The target was an ABC transporter protein from Coriobacteriia, possibly a single domain of it. Its binding site was a mostly helical surface, with a hydrophobic patch bordered by acidic and basic side chains.

Target sequence: MRELSIFIDESGSDGLDGSYYLLALVLHEQGDSLERAIAQYEQSLRDKGLPNAPLHTTPLLYHKKGYEGMDEETRKRLLSSFRVFFRHLPIRHACLALDTKEFTSPDDVMVGMRRSLVDFMFDHLEYLQGFDDIKVYYDDGQNSIARAIHGAVEYVLSKNAVILKKAPPADYRLGQAADYICTVELAALRYRDKRTTATGEKFFGSWSRFRRGVLKEVRAKRM

The starting design was a helical minibinder of 94 residues: MSERERRERKLRKYAILLQQIKRAVQYARRKGIEIDISDELIEAVESLPDDPDERLRFVEENEDELFEQLKANDAHLERIKEIAKMGAYEELDE

Predicted complex (target, then binder):
Amino acid sequence: MRELSIFIDESGSDGLDGSYYLLALVLHEQGDSLERAIAQYEQSLRDKGLPNAPLHTTPLLYHKKGYEGMDEETRKRLLSSFRVFFRHLPIRHACLALDTKEFTSPDDVMVGMRRSLVDFMFDHLEYLQGFDDIKVYYDDGQNSIARAIHGAVEYVLSKNAVILKKAPPADYRLGQAADYICTVELAALRYRDKRTTATGEKFFGSWSRFRRGVLKEVRAKRM
Amino acid sequence: MSERERRERKLRKYAILLQQIKRAVQYARRKGIEIDISDELIEAVESLPDDPDERLRFVEENEDELFEQLKANDAHLERIKEIAKMGAYEELDE
């Protein structure tokens, strides 16, 4: 019996404030153990004297809630440990991104995102249909997206959909990976559109360095 | 993965593909869109049960014929998937 887990995180919203709306989908086949990657990551944190707490990439970069007492060098070391962890994860992913300035209403943005979900399912139909169970973890997201995910799995894949708010304890780091992907892909859009932030440049460097480093590593697992 | 598991996955793949073709045919007829697949494949997908378990059994019982029909129409399957996608957009937008 083969099971697929899909962890979904979002960045932004359907607001027409000229920003981006992203969904990151992290796909994990339950037969691929996370144990080795998690152990290596936790050892790296211990070796560096870093806290073993859930990683929240955007607050880490922008020195916000949970990271206010952590100096820049320590935050960079923490991010570096997570970057290595991500590189070793047995996952694939996709990021669905919309530029909200290209839309005329929040409703049209949401239609666009729902259609992007359909596109993803059709583009990967052979892969997705090979699993006996698909469990989708989408915590604290918008109800319309949750309904679209449910509908897309049932309509496109002809499977019963299960949307879950909480992952098993062993798998919660995949939600952190989805969050990380959202942050990296958002940064990529900002570099493309010459809308980078000082903080983004501080942590990711020039476009050339970012493209050849972090972005390349993230996109190596893209499906 | 055992041979049995590999075969079951293949059958599920065909069942889903054939259901997508069925939906594409239904949508295309409703919208007046021209479809370039054989009458034999159209008849096959129109015979496909609506129930997922019955559909899987139907595909298993007719595997060789259905596979040959998919192969014979391979050049057109990409367009058919696009039409099925258009139908899915309409369904989820409503």

All structures and binding effects described here were inferred by computation, not observed. Target residues at the site were R2 and those numbered above 100; all others named belong to the binder, which met the target through its first and third helices. Each variant was made from, and compared with, the best design so far, called the parent.

The first variant combined Q20→M and Y89→A. Q20 had touched target F122 and hydrogen-bonded to the V156 backbone, while Y89 had lain against R115, V118 and D119, hydrogen-bonding to the last. Checked in silico, the pair looked like a large downgrade. The binder could no longer be placed reliably. Losing the tyrosine's broad contact was a plausible cause, though either replacement could have been responsible.

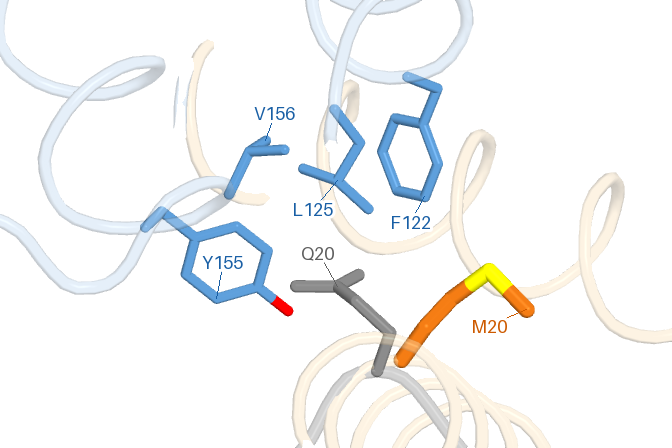
Q20→M, with the old side chain gray, the new one orange, and target F122, L125, Y155 and V156 blue. Only one of the repeated predictions is pictured each time, with dashes for its possible hydrogen bonds; some don't hold up in repeat predictions, and the text doesn't count them.

K22→L changed a residue without a lasting target contact, and A88→L changed one resting against F122 and Y155. Predicted affinity stayed about level with the parent, which was retained. L88 reached V118, A152 and Y155, but contacts elsewhere lapsed, including that of binder I16 with L125, so gains and losses may have cancelled.

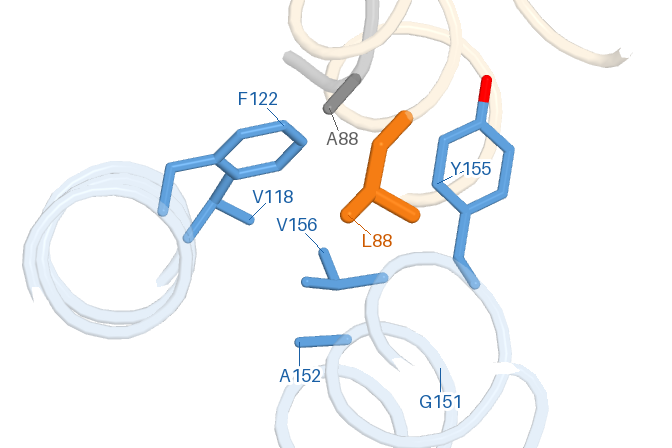
A88→L among target V118, F122, A152 and Y155.

G87→A and E91→Y both lay near target Y155, which G87 had grazed and E91 had leaned against. Together they probably improved binding, according to the prediction, and this variant became the parent. Both positions kept their contacts, and binder A88 gained V118. Alanine may have steadied the third helix, while an aromatic ring may have suited Y155 better than a carboxylate.

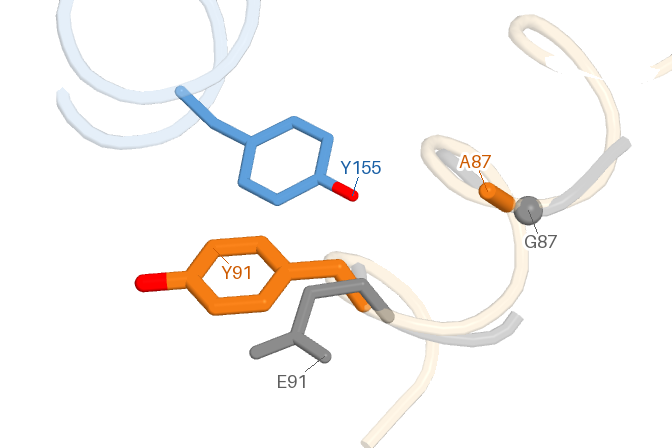
E91→Y and G87→A beside target Y155.

Next came R9→Q and A88→I. R9 had sat against the like-charged target R2, and A88 against V118, F122 and Y155. From what the model said, the pair likely diminished binding. Q9 only brushed E126, and I88 added V156, so the contacts did not explain the decline. Since leucine had been tolerated at 88, isoleucine's branching near the backbone was a likelier problem than its size.

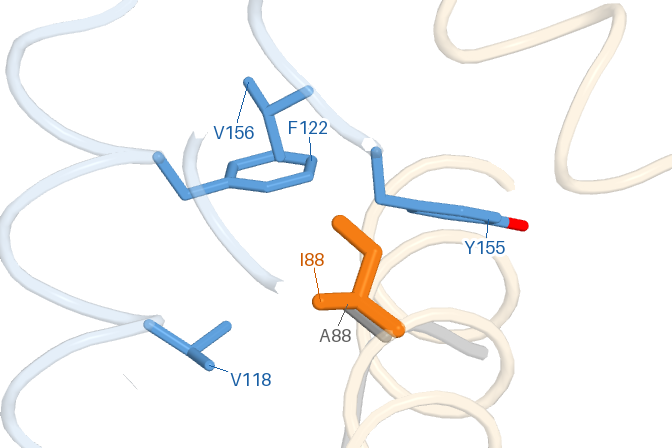
A88→I with target V118, F122, Y155 and V156.

In the first helix, K13→L replaced a lysine salt-bridged to target E126, and Q20→N shortened the side chain that reached F122 and the V156 backbone. This set far outperformed the parent in the calculation and was carried forward. L13 still lay against E126 and N20 against F122, without the salt bridge or hydrogen bond, and binder K85 settled against D119. Leucine may have been easier to bury than lysine, but the contacts did not account for so large a gain.

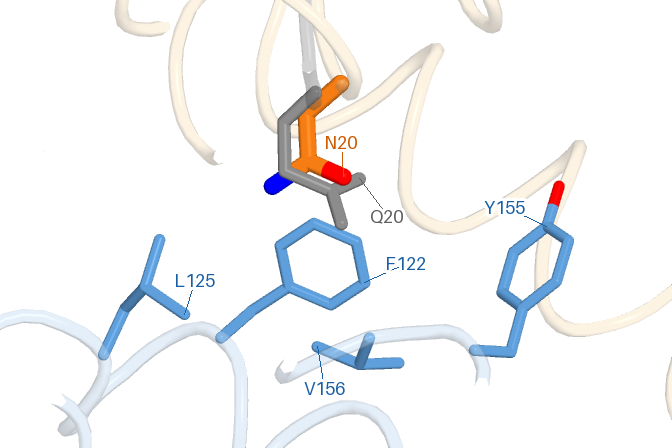
Q20→N near target F122, L125, Y155 and V156.

L13→K put lysine back beside E126, while R23→K replaced an arginine that touched Y155 and hydrogen-bonded to its backbone. In silico, this looked like a downgrade. K13 regained the salt bridge and K23 preserved the arginine's contacts, but binder K81 lost its bridge to D123 and A88 parted from F122. This suggested a preference for leucine at 13, without isolating it.

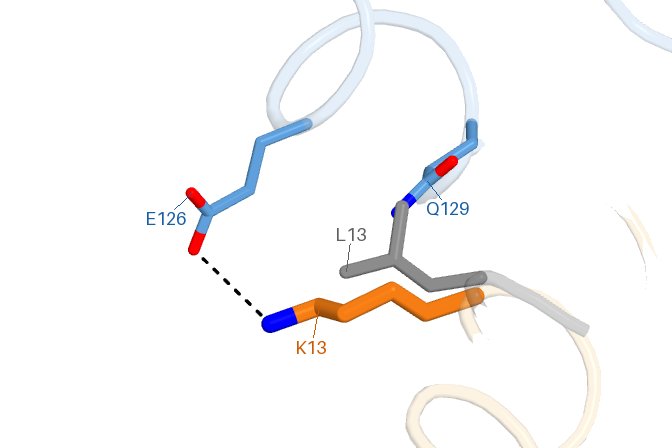
L13→K beside target E126 and Q129.

R23→N altered the same contact with Y155, and D93→E lengthened an acid that paired with target R114 and R115. Computed affinity was roughly maintained, and the parent stayed. N23 touched Y155 without the hydrogen bond, and E93 bridged only to R115. Neither lost interaction seemed essential, although a new contact between binder I16 and S158 may have compensated.

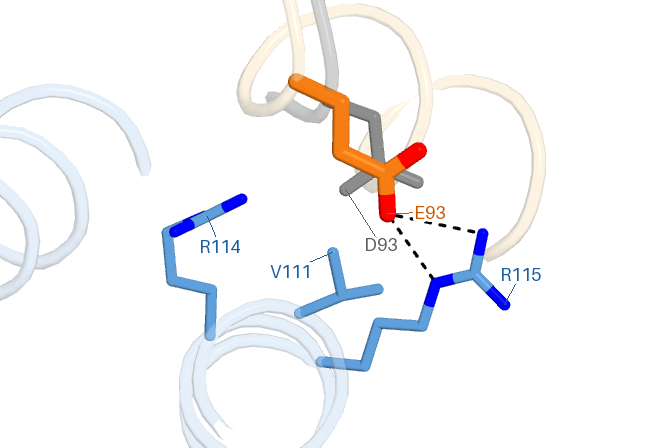
D93→E with target V111, R114 and R115.

E8→R, at a position with no persistent target contact, was paired with D93→N, which neutralized the partner of R114 and R115. As modelled, these probably made little difference to binding, and neither was kept. N93 touched V111 and hydrogen-bonded to R114, suggesting that a neutral polar group could stand in for the salt bridges.

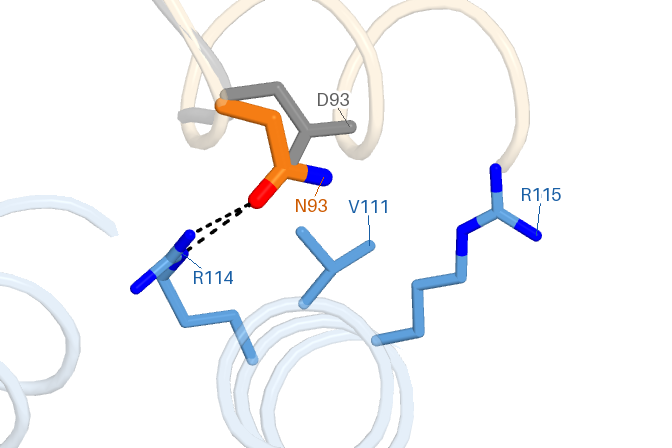
D93→N near target V111, R114 and R115.

N20→E placed an acid where asparagine had met F122, and D93→H put a ring in place of the aspartate held by R114 and R115. The model indicated that binding was likely much diminished. E20 still touched F122, H93 found no stable partner, and binder A88 and L92 both lost V118. A charge beside the hydrophobic patch, the release of position 93, or both may have unsettled the interface.

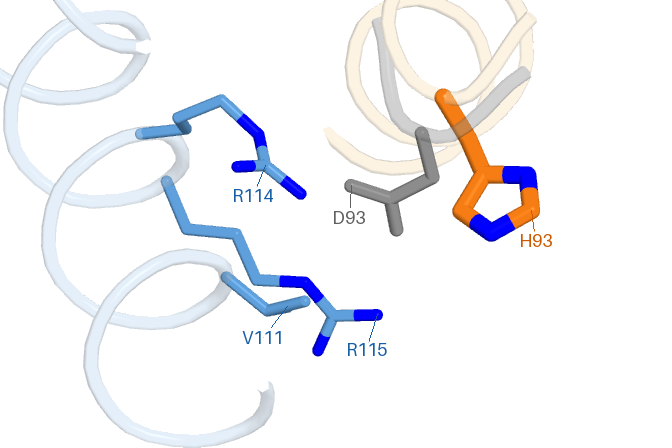
D93→H with target V111, R114 and R115.

A87→L enlarged a residue that only skimmed Y155, and L92→F enlarged one nestled against V118, G151 and A152. The pair was predicted to underperform the parent by a wide margin. L87 remained marginal. F92 added Y155 and a backbone hydrogen bond to R114, but binder N20 lost F122, A88 lost V118, and D93 lost its bridge to R114. The added bulk may have shifted the binder out of its seat.

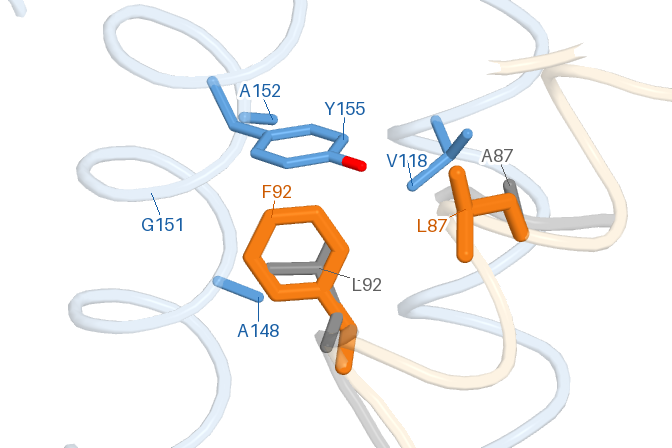
L92→F and A87→L with target V118, A148, G151, A152 and Y155.

R9→E reversed a charge lying near target R2 and against G130, while I16→V trimmed a side chain touching L125, Q129 and V156. On computational checking, it looked like a wash, and the parent stood. E9 formed a salt bridge with R2, and V16 exchanged V156 for L157. Either both effects were small, or better charge pairing offset the smaller hydrophobic side chain.

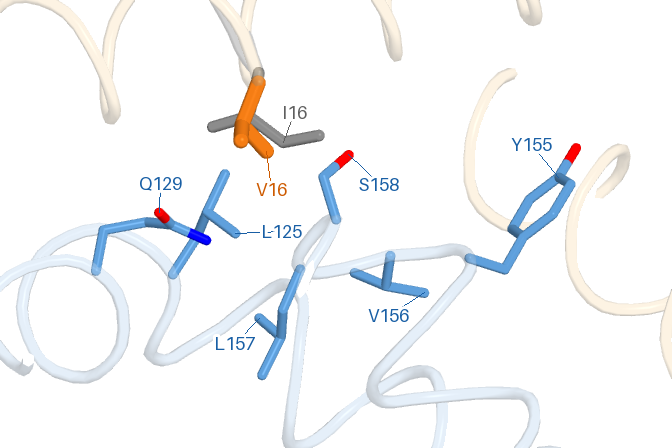
I16→V among target L125, Q129, V156 and L157.

Y89→W replaced the tyrosine that lay on R115 and V118 and hydrogen-bonded to D119, and L92→A cut back the leucine at V118, G151 and A152. Predicted affinity decreased sharply relative to the parent. W89 retained the tyrosine's partners, whereas A92 made only a backbone hydrogen bond to R114. The vacated hydrophobic spot seemed the likelier cause, though tryptophan's bulk could have contributed.

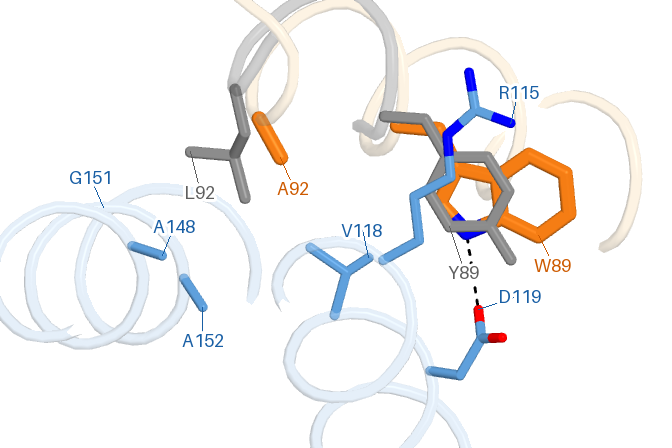
Y89→W and L92→A with target R115, V118, D119, G151 and A152.

R12→N changed a residue in glancing contact with Q129, and Y89→E put an acid in the tyrosine's place beside R115, V118 and D119. By the calculation, this probably impaired binding. N12 had no regular partner. E89 formed a salt bridge with R115 but sat near the like-charged D119, and binder D93 lost its own bridge to R115. The new acid may have merely taken over an existing partner while adding repulsion.

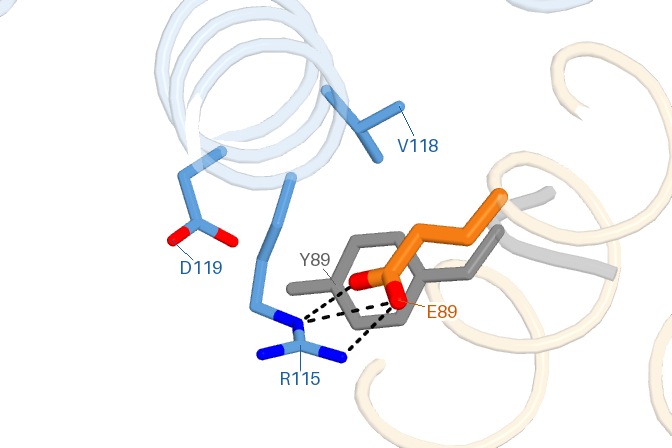
Y89→E beside target R115, V118 and D119.

A84→T and Y91→I replaced residues resting on F122 and Y155, respectively. The model suggested that they likely weakened binding. Both contacts survived, but binder N20 lost F122, A88 lost V118, and R55 lost a hydrogen bond to S158. Both new side chains branch near the backbone, which may have suited this closely fitted helix poorly.

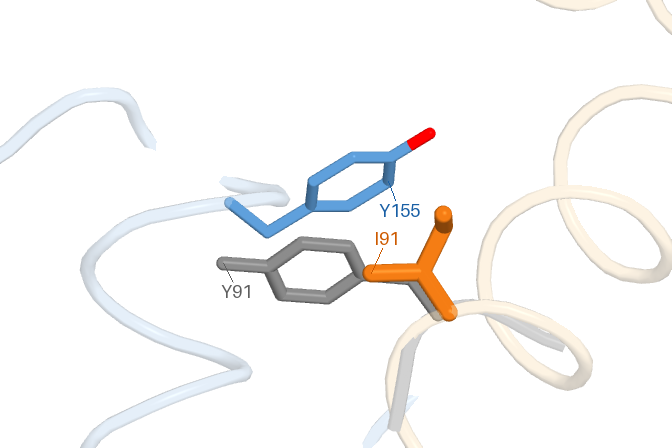
Y91→I beside target Y155.

R9→E, at the position near target R2 and G130, was also combined with L11→I, where leucine had made no sustained target contact. This set about matched the parent in predicted binding and was not adopted. E9 again bridged to R2, and I11 stayed out of the interface. Relieving this charge clash apparently counted for little, perhaps because it lay at the edge of the site.

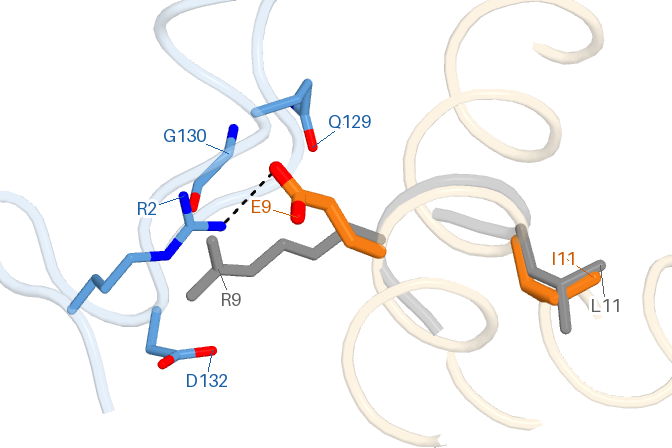
R9→E and L11→I with target R2, Q129, G130 and D132.

The best design carried K13→L, Q20→N, G87→A and E91→Y. It was predicted to bind far better than the starting design, with a confidently modelled interface.

Its sequence: MSERERRERKLRLYAILLQNIKRAVQYARRKGIEIDISDELIEAVESLPDDPDERLRFVEENEDELFEQLKANDAHLERIKEIAKMAAYEYLDE

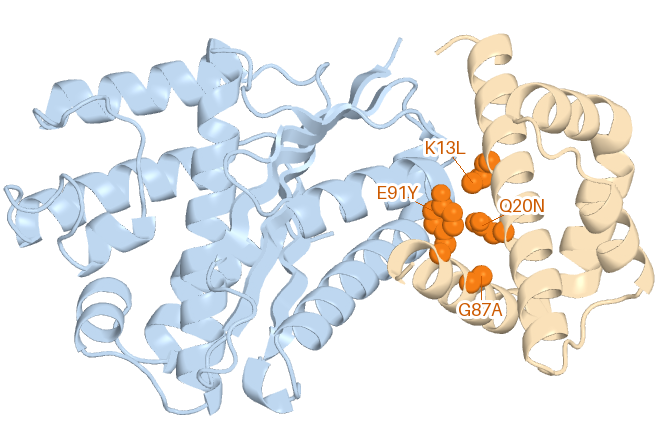
The final complex, with the target pale blue, the binder pale orange, and side chains that differ from the start as orange spheres.

The predictions favored a binder that covered target V118, F122, A152 and Y155 with closely fitted side chains. In the third helix, that meant alanine at 84 and 87, alanine or leucine at 88, tyrosine at 89 and 91, and leucine at 92. In the first, they favored L13 together with N20, and an aliphatic residue at 16. Around this core, binder K81 and K85 met the acidic patch at D119 and D123, while position 93 accepted aspartate, glutamate or asparagine facing R114 and R115. Positions 8, 11 and 22 appeared permissive, and a salt bridge from position 9 brought no evident benefit.

The predictions disfavored variants that removed the aromatic ring at 89, shrank or enlarged L92, put methionine or glutamate at 20 or histidine at 93, or introduced β-branched residues at 84, 88 or 91. Because replacements always came in pairs, each of these preferences remained an inference. Several of the poorer variants lost the contact between binder A88 and target V118, so the predictions appeared to favor keeping the third helix seated over adding salt bridges around it.